# Substitutions in a minibinder against ribosomal protein uL10

The target is large ribosomal subunit protein uL10 from Parvibaculum lavamentivorans.

Target sequence: MDRAEKSELVTHLNGVFANAGVVVVAHYSGLTVNQMSDLRSRMAKAGASFKVTKNRLAKLALDGTPMTEIGDLFAGPTAIAYSQDPVAAPKVAIEFAKENQKLVILGGAMGQTVLDAKAVKQLADLPSLDELRAKIVGMIQTPATRIAGVLQAPGGQLARVLNAYATKSEAA

Starting binder: EVTDEDLDRAQEIIKKAFEKHIEESDGDDFDVNAFFNDIKKEIEENPDLEIILLIYSWVLRNLFQ

Modelled complex:
């Protein structure tokens, strides 16, 4: 890999660490080409991505991002699974690791929060993002209904939230 | 292992914080920062629910954008 390719890869990884909702770090040694292809396919279907990393380049890419604390996870043959949805990459990674013991989950990050392997498993155990959104909209609508006149709250942040999930819930 | 009881406990914590800040808004701006600061305190007081409360906080932050 020449200098320009290394710089481009570091720039890409820096963007991942700065903007992803979650990053999961794993060892992938011993997975076959077919298993790796299967894992990448499952990640893509869930709206996630899987990328084999070079440890030195990944550590450089962490600089200036919320995830700087996970640098020590990049030892040995590492890869990352990442997604904007904070449960998508963990769910696919943990499920795949149960089927393929060669994929070993080391930990990760959700924004500034460092995750150990147990925390990644807990994320994977949560409901889907859509289900979590529905639970939260239900929580918000119930207090607003009981507290008459609260829709005077400005900004439409709350109104946008209630509107979006009411429309989605009706369509379902 | 995340149980339905854990999810219910976290949901009740979030609901109570939301109700408090709705009442405190007095028909004005919902204080988004104060609400999330209370959730942060709840994470400190309920370490067994940390991941669940962090996820609910994440979902709420994206809804409030």
């Amino acid at each position: 890999m020449d200098r320009a390719e290394k710089s481009e890869l570091v720039t890409h990884l820096n963007g991942v660490f700065a903007n992803a909702g979650v990053v999961v770090v794993a060892h992938y040694s011993g997975l076959t080409v077919n298993q790796m292809s299967d894992l990448r396919s499952r990640m893509a279907k869930a709206g996630a991505s899987f990328k084999v990393t070079k440890n030195r380049l990944a550590k450089l890419a962490l600089d200036g991002t919320p995830m700087t604390e996970i640098g020590d996870l990049f030892a040995g043959p590492t890869a990352i699974a990442y997604s904007q949805d904070p449960v998508a990459a963990p769910k696919v990674a943990i499920e795949f690791a149960k089927e393929n013991q060669k994929l070993v989950i080391l930990g990760g990050a959700m924004g500034q929060t460092v995750l150990d392997a147990k925390a990644v498993k807990q994320l994977a155990d949560l409901p889907s993002l859509d289900e979590l959104r529905a639970k939260i909209v239900g929580m918000i609508q119930t207090p607003a209904t009981r507290i008459a006149g609260v829709l005077q709250a400005p900004g439409g942040q709350l109104a946008r939230v209630l509107n979006a999930y009411a429309t989605k819930s009706e369509a379902a | 292992e995340v149980t339905d009881e854990d999810l219910d406990r976290a949901q009740e914590i979030i609901k109570k914080a939301f109700e408090k800040h709705i009442e405190e808004s007095d028909g004005d701006d919902f204080d988004v920062n104060a609400f999330f600061n209370d959730i942060k305190k709840e994470i400190e007081e309920n370490p067994d629910l940390e991941i669940i409360l962090l996820i609910y906080s994440w979902v709420l932050r994206n809804l409030f954008q």

All structures and binding outcomes here come from a predictive model, and none is measured experimentally.

## 1. E1W + L63M

What does E1W + L63M, near the binder's two ends, do to the starting design?

Prediction: The modelled interaction gets weaker, so the starting design stays. Binder Met63 rests against target Ile136, which Leu63 only grazes, but binder Trp1 finds little contact for its large ring. The pose shifts, and neither substitution can be singled out.

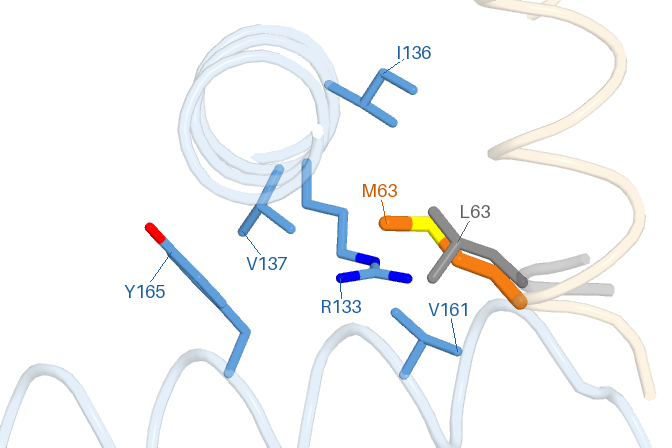
L63M near target Ile136 and Val161, with the old side chain gray, the new one orange and target residues blue. In every panel, a dashed line is a polar contact in that particular model; some don't hold up in repeat predictions, and the text doesn't count them.

## 2. E1K + K15I + I55S + F64M

How does E1K + K15I + I55S + F64M compare with the starting design?

Prediction: This mutant is less likely to bind, by the model, and is dropped. Ile55, in binder helix 3, fills a hydrophobic patch of target Pro86, Met110, Leu123, Leu126 and Leu132. Small, polar serine scarcely reaches it, a plausible cost. The binder also shifts and loses its backbone hydrogen bond from position 64 to target Gln157.

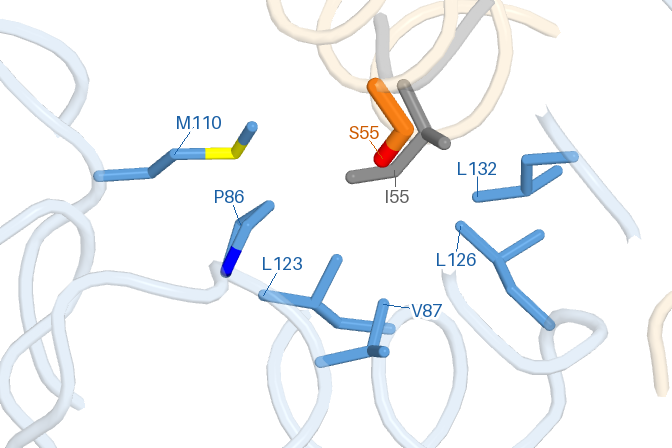
I55S among target Pro86, Met110, Leu123, Leu126 and Leu132.

## 3. E50R

What follows from E50R in binder helix 3?

Prediction: E50R is computed to be favorable and gives the best design so far. Binder Glu50 has no stable partner, whereas arginine hydrogen-bonds to the backbone of target Val114. Its long reach and donor groups may explain the gain, though the pose also moves.

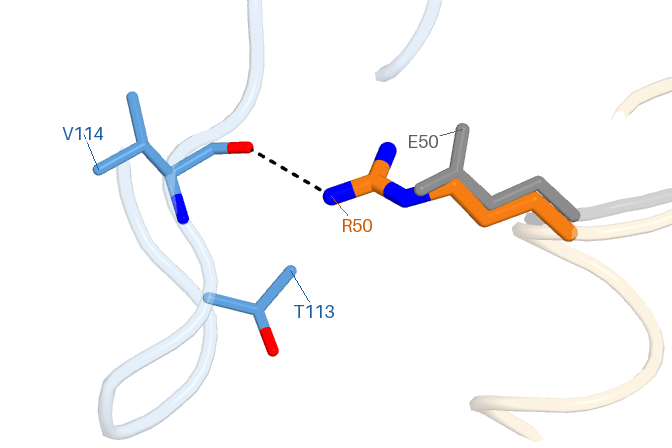
E50R beside target Thr113 and Val114.

## 4. D28S + D29E + L60P + L63I

Now for a loop and helix 3 together: what about D28S + D29E + L60P + L63I?

Prediction: The combination is predicted to impair binding severely and is discarded. The model cannot place the binder reliably. Binder Leu60 normally lies against target Ile136, and a proline there could disrupt the helix, but this remains an inference.

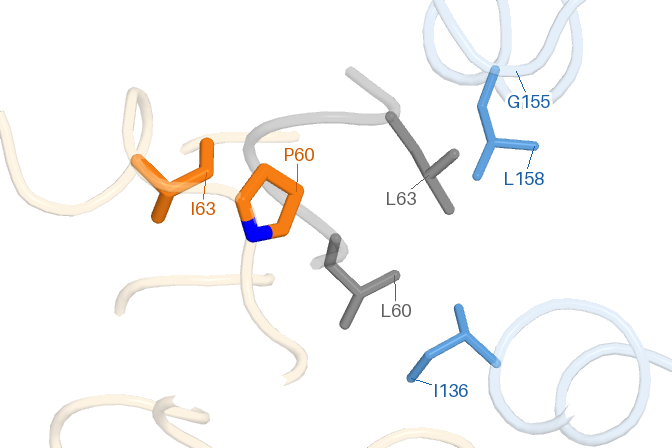
L60P + L63I laid onto the earlier design's pose, near target Ile136 and Leu158.

## 5. K15S + R50T

What happens when K15S + R50T shortens two binder side chains?

Prediction: The pair is computed to be unfavorable and is not kept. Binder Ser15 only brushes target Met139, where lysine packs, and binder Thr50 loses the hydrogen bond to target Val114. Lost reach at either site could be responsible.

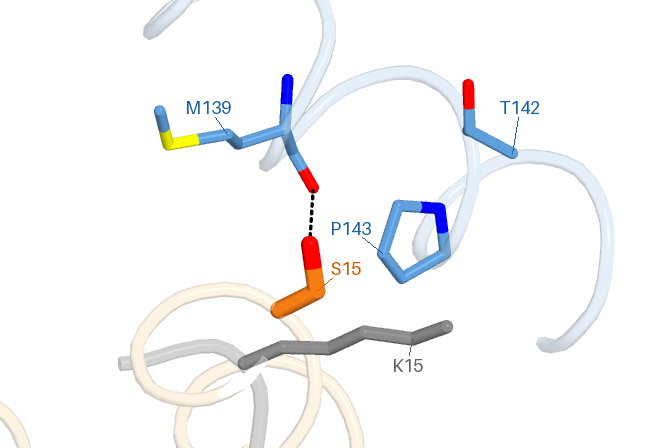
K15S near target Met139 and Pro143.

## 6. E19R + R50F + L54D + F64L

How does E19R + R50F + L54D + F64L fare?

Prediction: The modelled interaction gets much weaker, and the best design so far stands. Binder Asp54 hydrogen-bonds to target Thr113 but puts a charge against nonpolar Met110, which is probably costly. In the shifted pose, binder Arg19 leaves target Pro143, and binder Phe50 trades the bond to target Val114 for packing on Thr113.

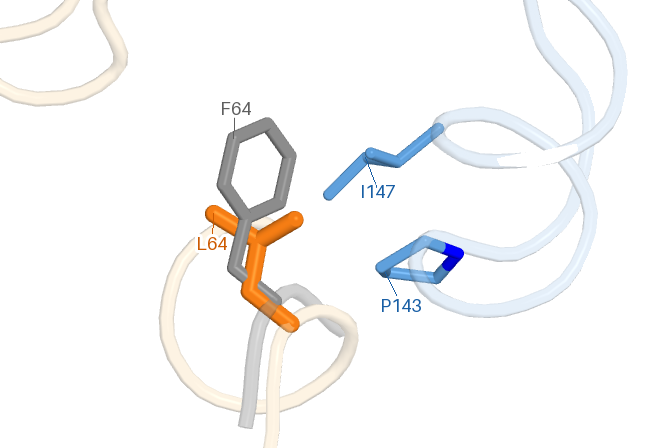
F64L near target Pro143 and Ile147, with the old binder laid onto the new pose.

## 7. I51Q

What does I51Q do in binder helix 3?

Prediction: The mutant is far less likely to bind, by the model, so isoleucine stays. Binder Ile51 nestles against target Ala119, Gln122 and Leu123. Glutamine loses Gln122, the pose moves, and binder Arg50 and Glu19 lose contacts too. A polar amide apparently suits this largely hydrophobic site poorly.

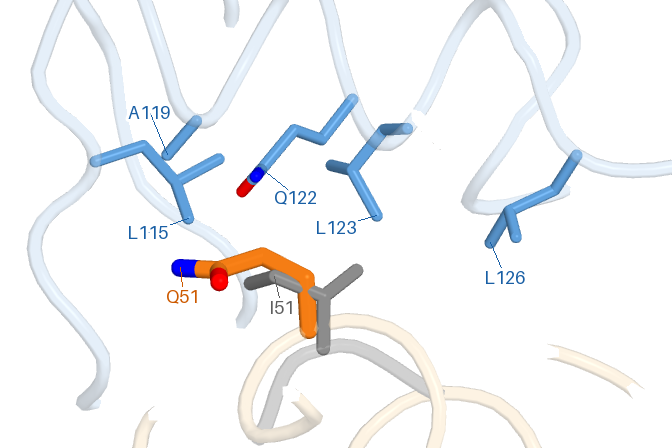
I51Q beside target Ala119, Gln122 and Leu123.

## 8. E1H + Q11D + D26G + I55V

Where does E1H + Q11D + D26G + I55V lead?

Prediction: The set is predicted to improve binding and becomes the best design so far. Binder His1 replaces a like-charge pairing with a hydrogen bond to target Asp125. Binder Asp11 forms a salt bridge with target Lys135, which also gains a hydrogen bond from binder Tyr56.

Binder Val55 covers less than isoleucine but keeps target Met110 and Leu126, while binder Gly26 has no steady contact. The new polar pairings may drive the gain, though none is isolated. Binder Arg50 loses its bond as the pose shifts, so that bond seems dispensable here.

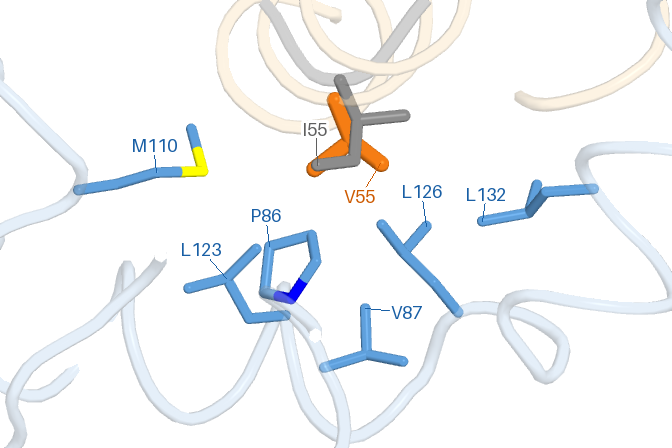
I55V among target Pro86, Met110, Leu123 and Leu126.

## 9. H1K + V2K + K15M + L60W

What is the effect of H1K + V2K + K15M + L60W?

Prediction: The modelled interaction weakens, and the mutant is set aside. Lysine might seem a natural partner for target Asp125, yet neither new lysine holds on. The binder loses both hydrogen bonds to that aspartate, along with Val2's packing on target Gln122 and Leu126. This may outweigh binder Trp60 reaching target Ile140 in the altered pose.

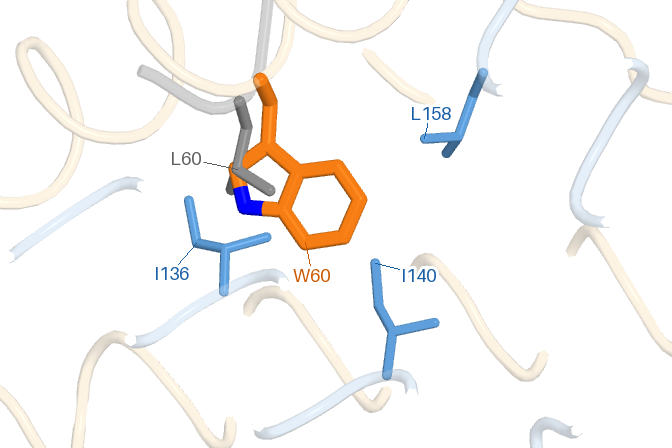
L60W near target Ile136, Ile140 and Leu158.

## 10. L7M + I14V

And L7M + I14V, both in binder helix 1?

Prediction: Computed binding is about the same, and neither substitution is adopted. Binder Met7 adds target Leu126 to its contact with Pro127, while the shorter binder Val14 lets go of target Met139. Gain and loss may cancel.

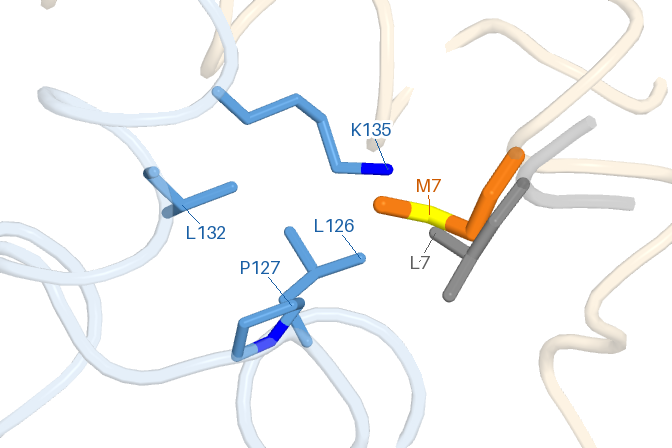
L7M beside target Leu126 and Pro127.

## 11. E19A + L60F

What comes of E19A + L60F?

Prediction: The modelled interaction hardly changes, so the best design so far remains. Binder Ala19 gives up the salt bridge to target Arg146, while binder Phe60 extends from target Ile136 to Ile140. Either the extra packing compensates, or neither contact matters much.

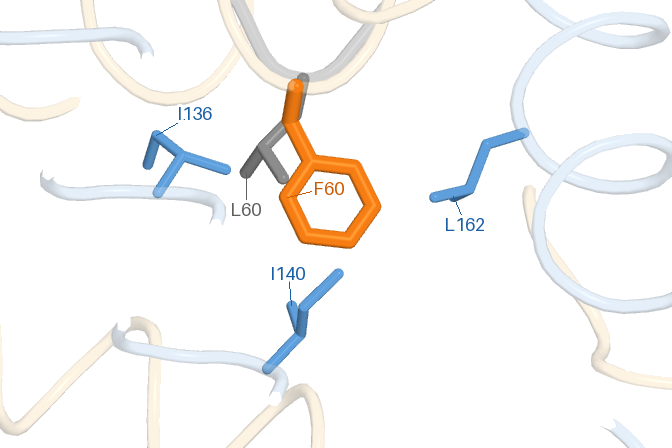
L60F near target Ile136, Ile140 and Leu162.

## 12. N62Q

How does the model respond to N62Q in binder helix 3?

Prediction: The substitution is computed to be roughly neutral and is not retained. Neither amide makes lasting contact with the target, which probably explains the indifference.

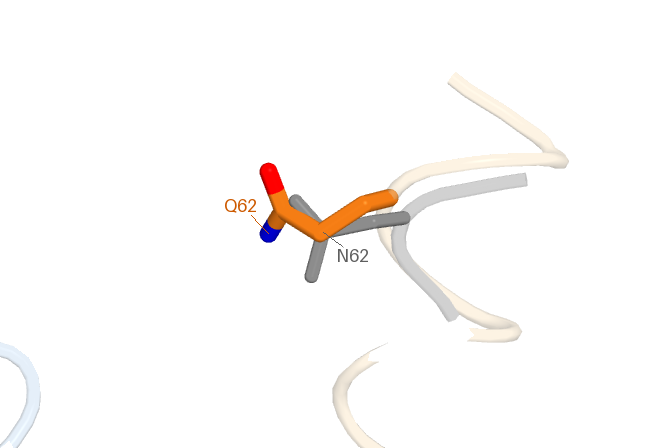
N62Q, with no target residue near enough to draw.

## 13. N62F + Q65Y

What do the aromatic rings of N62F + Q65Y bring to the binder's C-terminal end?

Prediction: They are predicted to impair binding and are dropped. Neither position engages the target before or after, so local contacts offer no explanation. The pose shifts, and binder Glu19, Ile22 and Tyr56 lose their holds on target Arg146, Ile147 and Ile136, respectively, despite some new packing along helix 3.

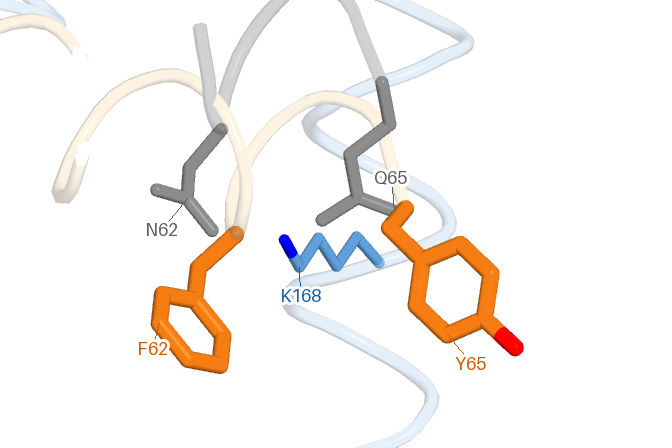
N62F + Q65Y near target Lys168.

## 14. W58F + V59I

What about the neighboring pair W58F + V59I in binder helix 3?

Prediction: This mutant is more likely to bind, by the model, and becomes the best design so far. Binder Phe58 keeps tryptophan's contacts with target Pro86 and Leu129. Binder Ile59 retains target Arg133 and Ile136 and adds Leu129 and Leu132. Fuller hydrophobic packing is a likely reason, although the smaller ring may contribute.

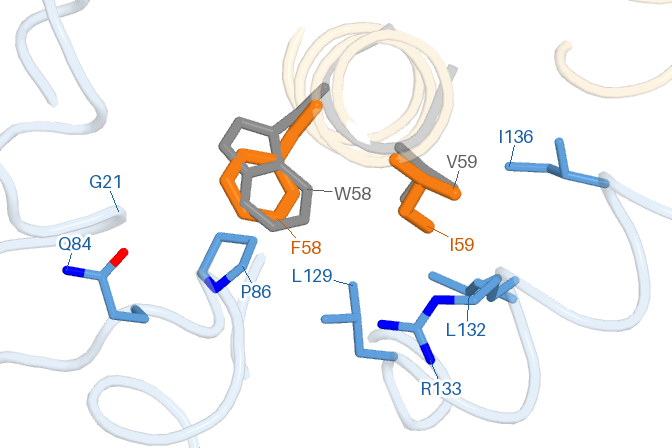
W58F + V59I against target Pro86, Leu129, Leu132, Arg133 and Ile136.

## 15. D11R + I14R + E19A + F30L

How does D11R + I14R + E19A + F30L compare?

Prediction: It is computed to be strongly unfavorable and is discarded. No dependable pose emerges. Binder Arg11 would face target Lys135 with a like charge, and binder Arg14 would replace nonpolar packing on target Met139. Both are plausible causes, whereas E19A is tolerated in mutant 11.

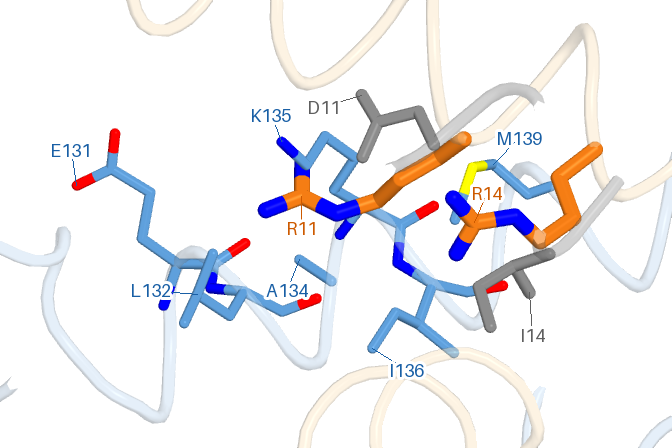
D11R + I14R laid onto the earlier design's pose, near target Lys135 and Met139.

## 16. L63Q + F64W

What does L63Q + F64W do at the end of binder helix 3?

Prediction: The modelled interaction gets far weaker, and the pair is not kept. Binder Leu63 now packs against target Val137 and Tyr165, but polar glutamine merely skims target Arg133. Binder Trp64 finds target Leu151 but loses the backbone hydrogen bond to Gln157. Either loss could matter.

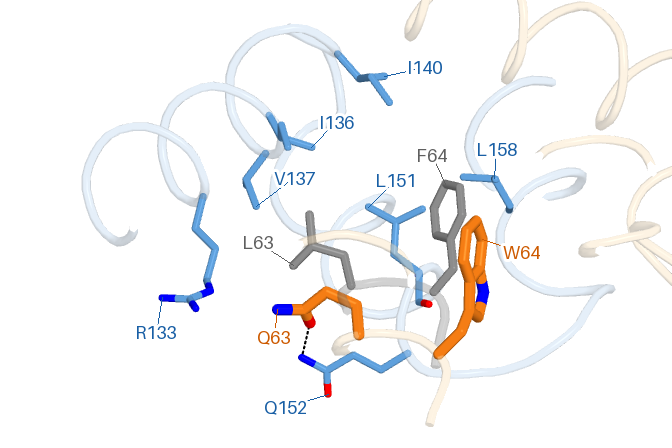
L63Q + F64W near target Arg133, Val137 and Leu151.

## What this target wants

Mutant 14 is the best overall, carrying E1H + Q11D + D26G + E50R + I55V + W58F + V59I. It is predicted to bind far better than the starting design, with a confidently modelled interface.

Final binder: HVTDEDLDRADEIIKKAFEKHIEESGGDDFDVNAFFNDIKKEIEENPDLRIILLVYSFILRNLFQ

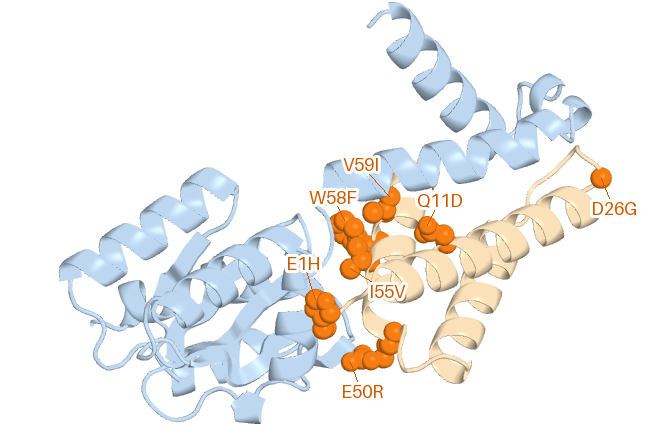
The final complex, with the target pale blue, the binder pale orange and side chains changed from the start as orange spheres.

The predictions favor a hydrophobic face on binder helix 3: isoleucine at 51 against target Ala119 and Leu123, nonpolar residues at 54 and 55 against Met110, Phe58 with Ile59 around target Leu129, and leucines at 60 and 63 against target Ile136 and Val137. On helix 1, binder Ile14, Phe18 and Ile22 cover the target surface from Met139 to Leu158.

Around this core, they favor binder His1 and Val2 at target Asp125, an acid at binder position 11 facing target Lys135, and arginine at binder position 50. They disfavor polar or charged residues on the hydrophobic face, proline within helix 3, arginines at 11 and 14, and aromatics at 62 and 65. Only E50R and I51Q shift predicted binding as lone substitutions, so the other preferences are less certain.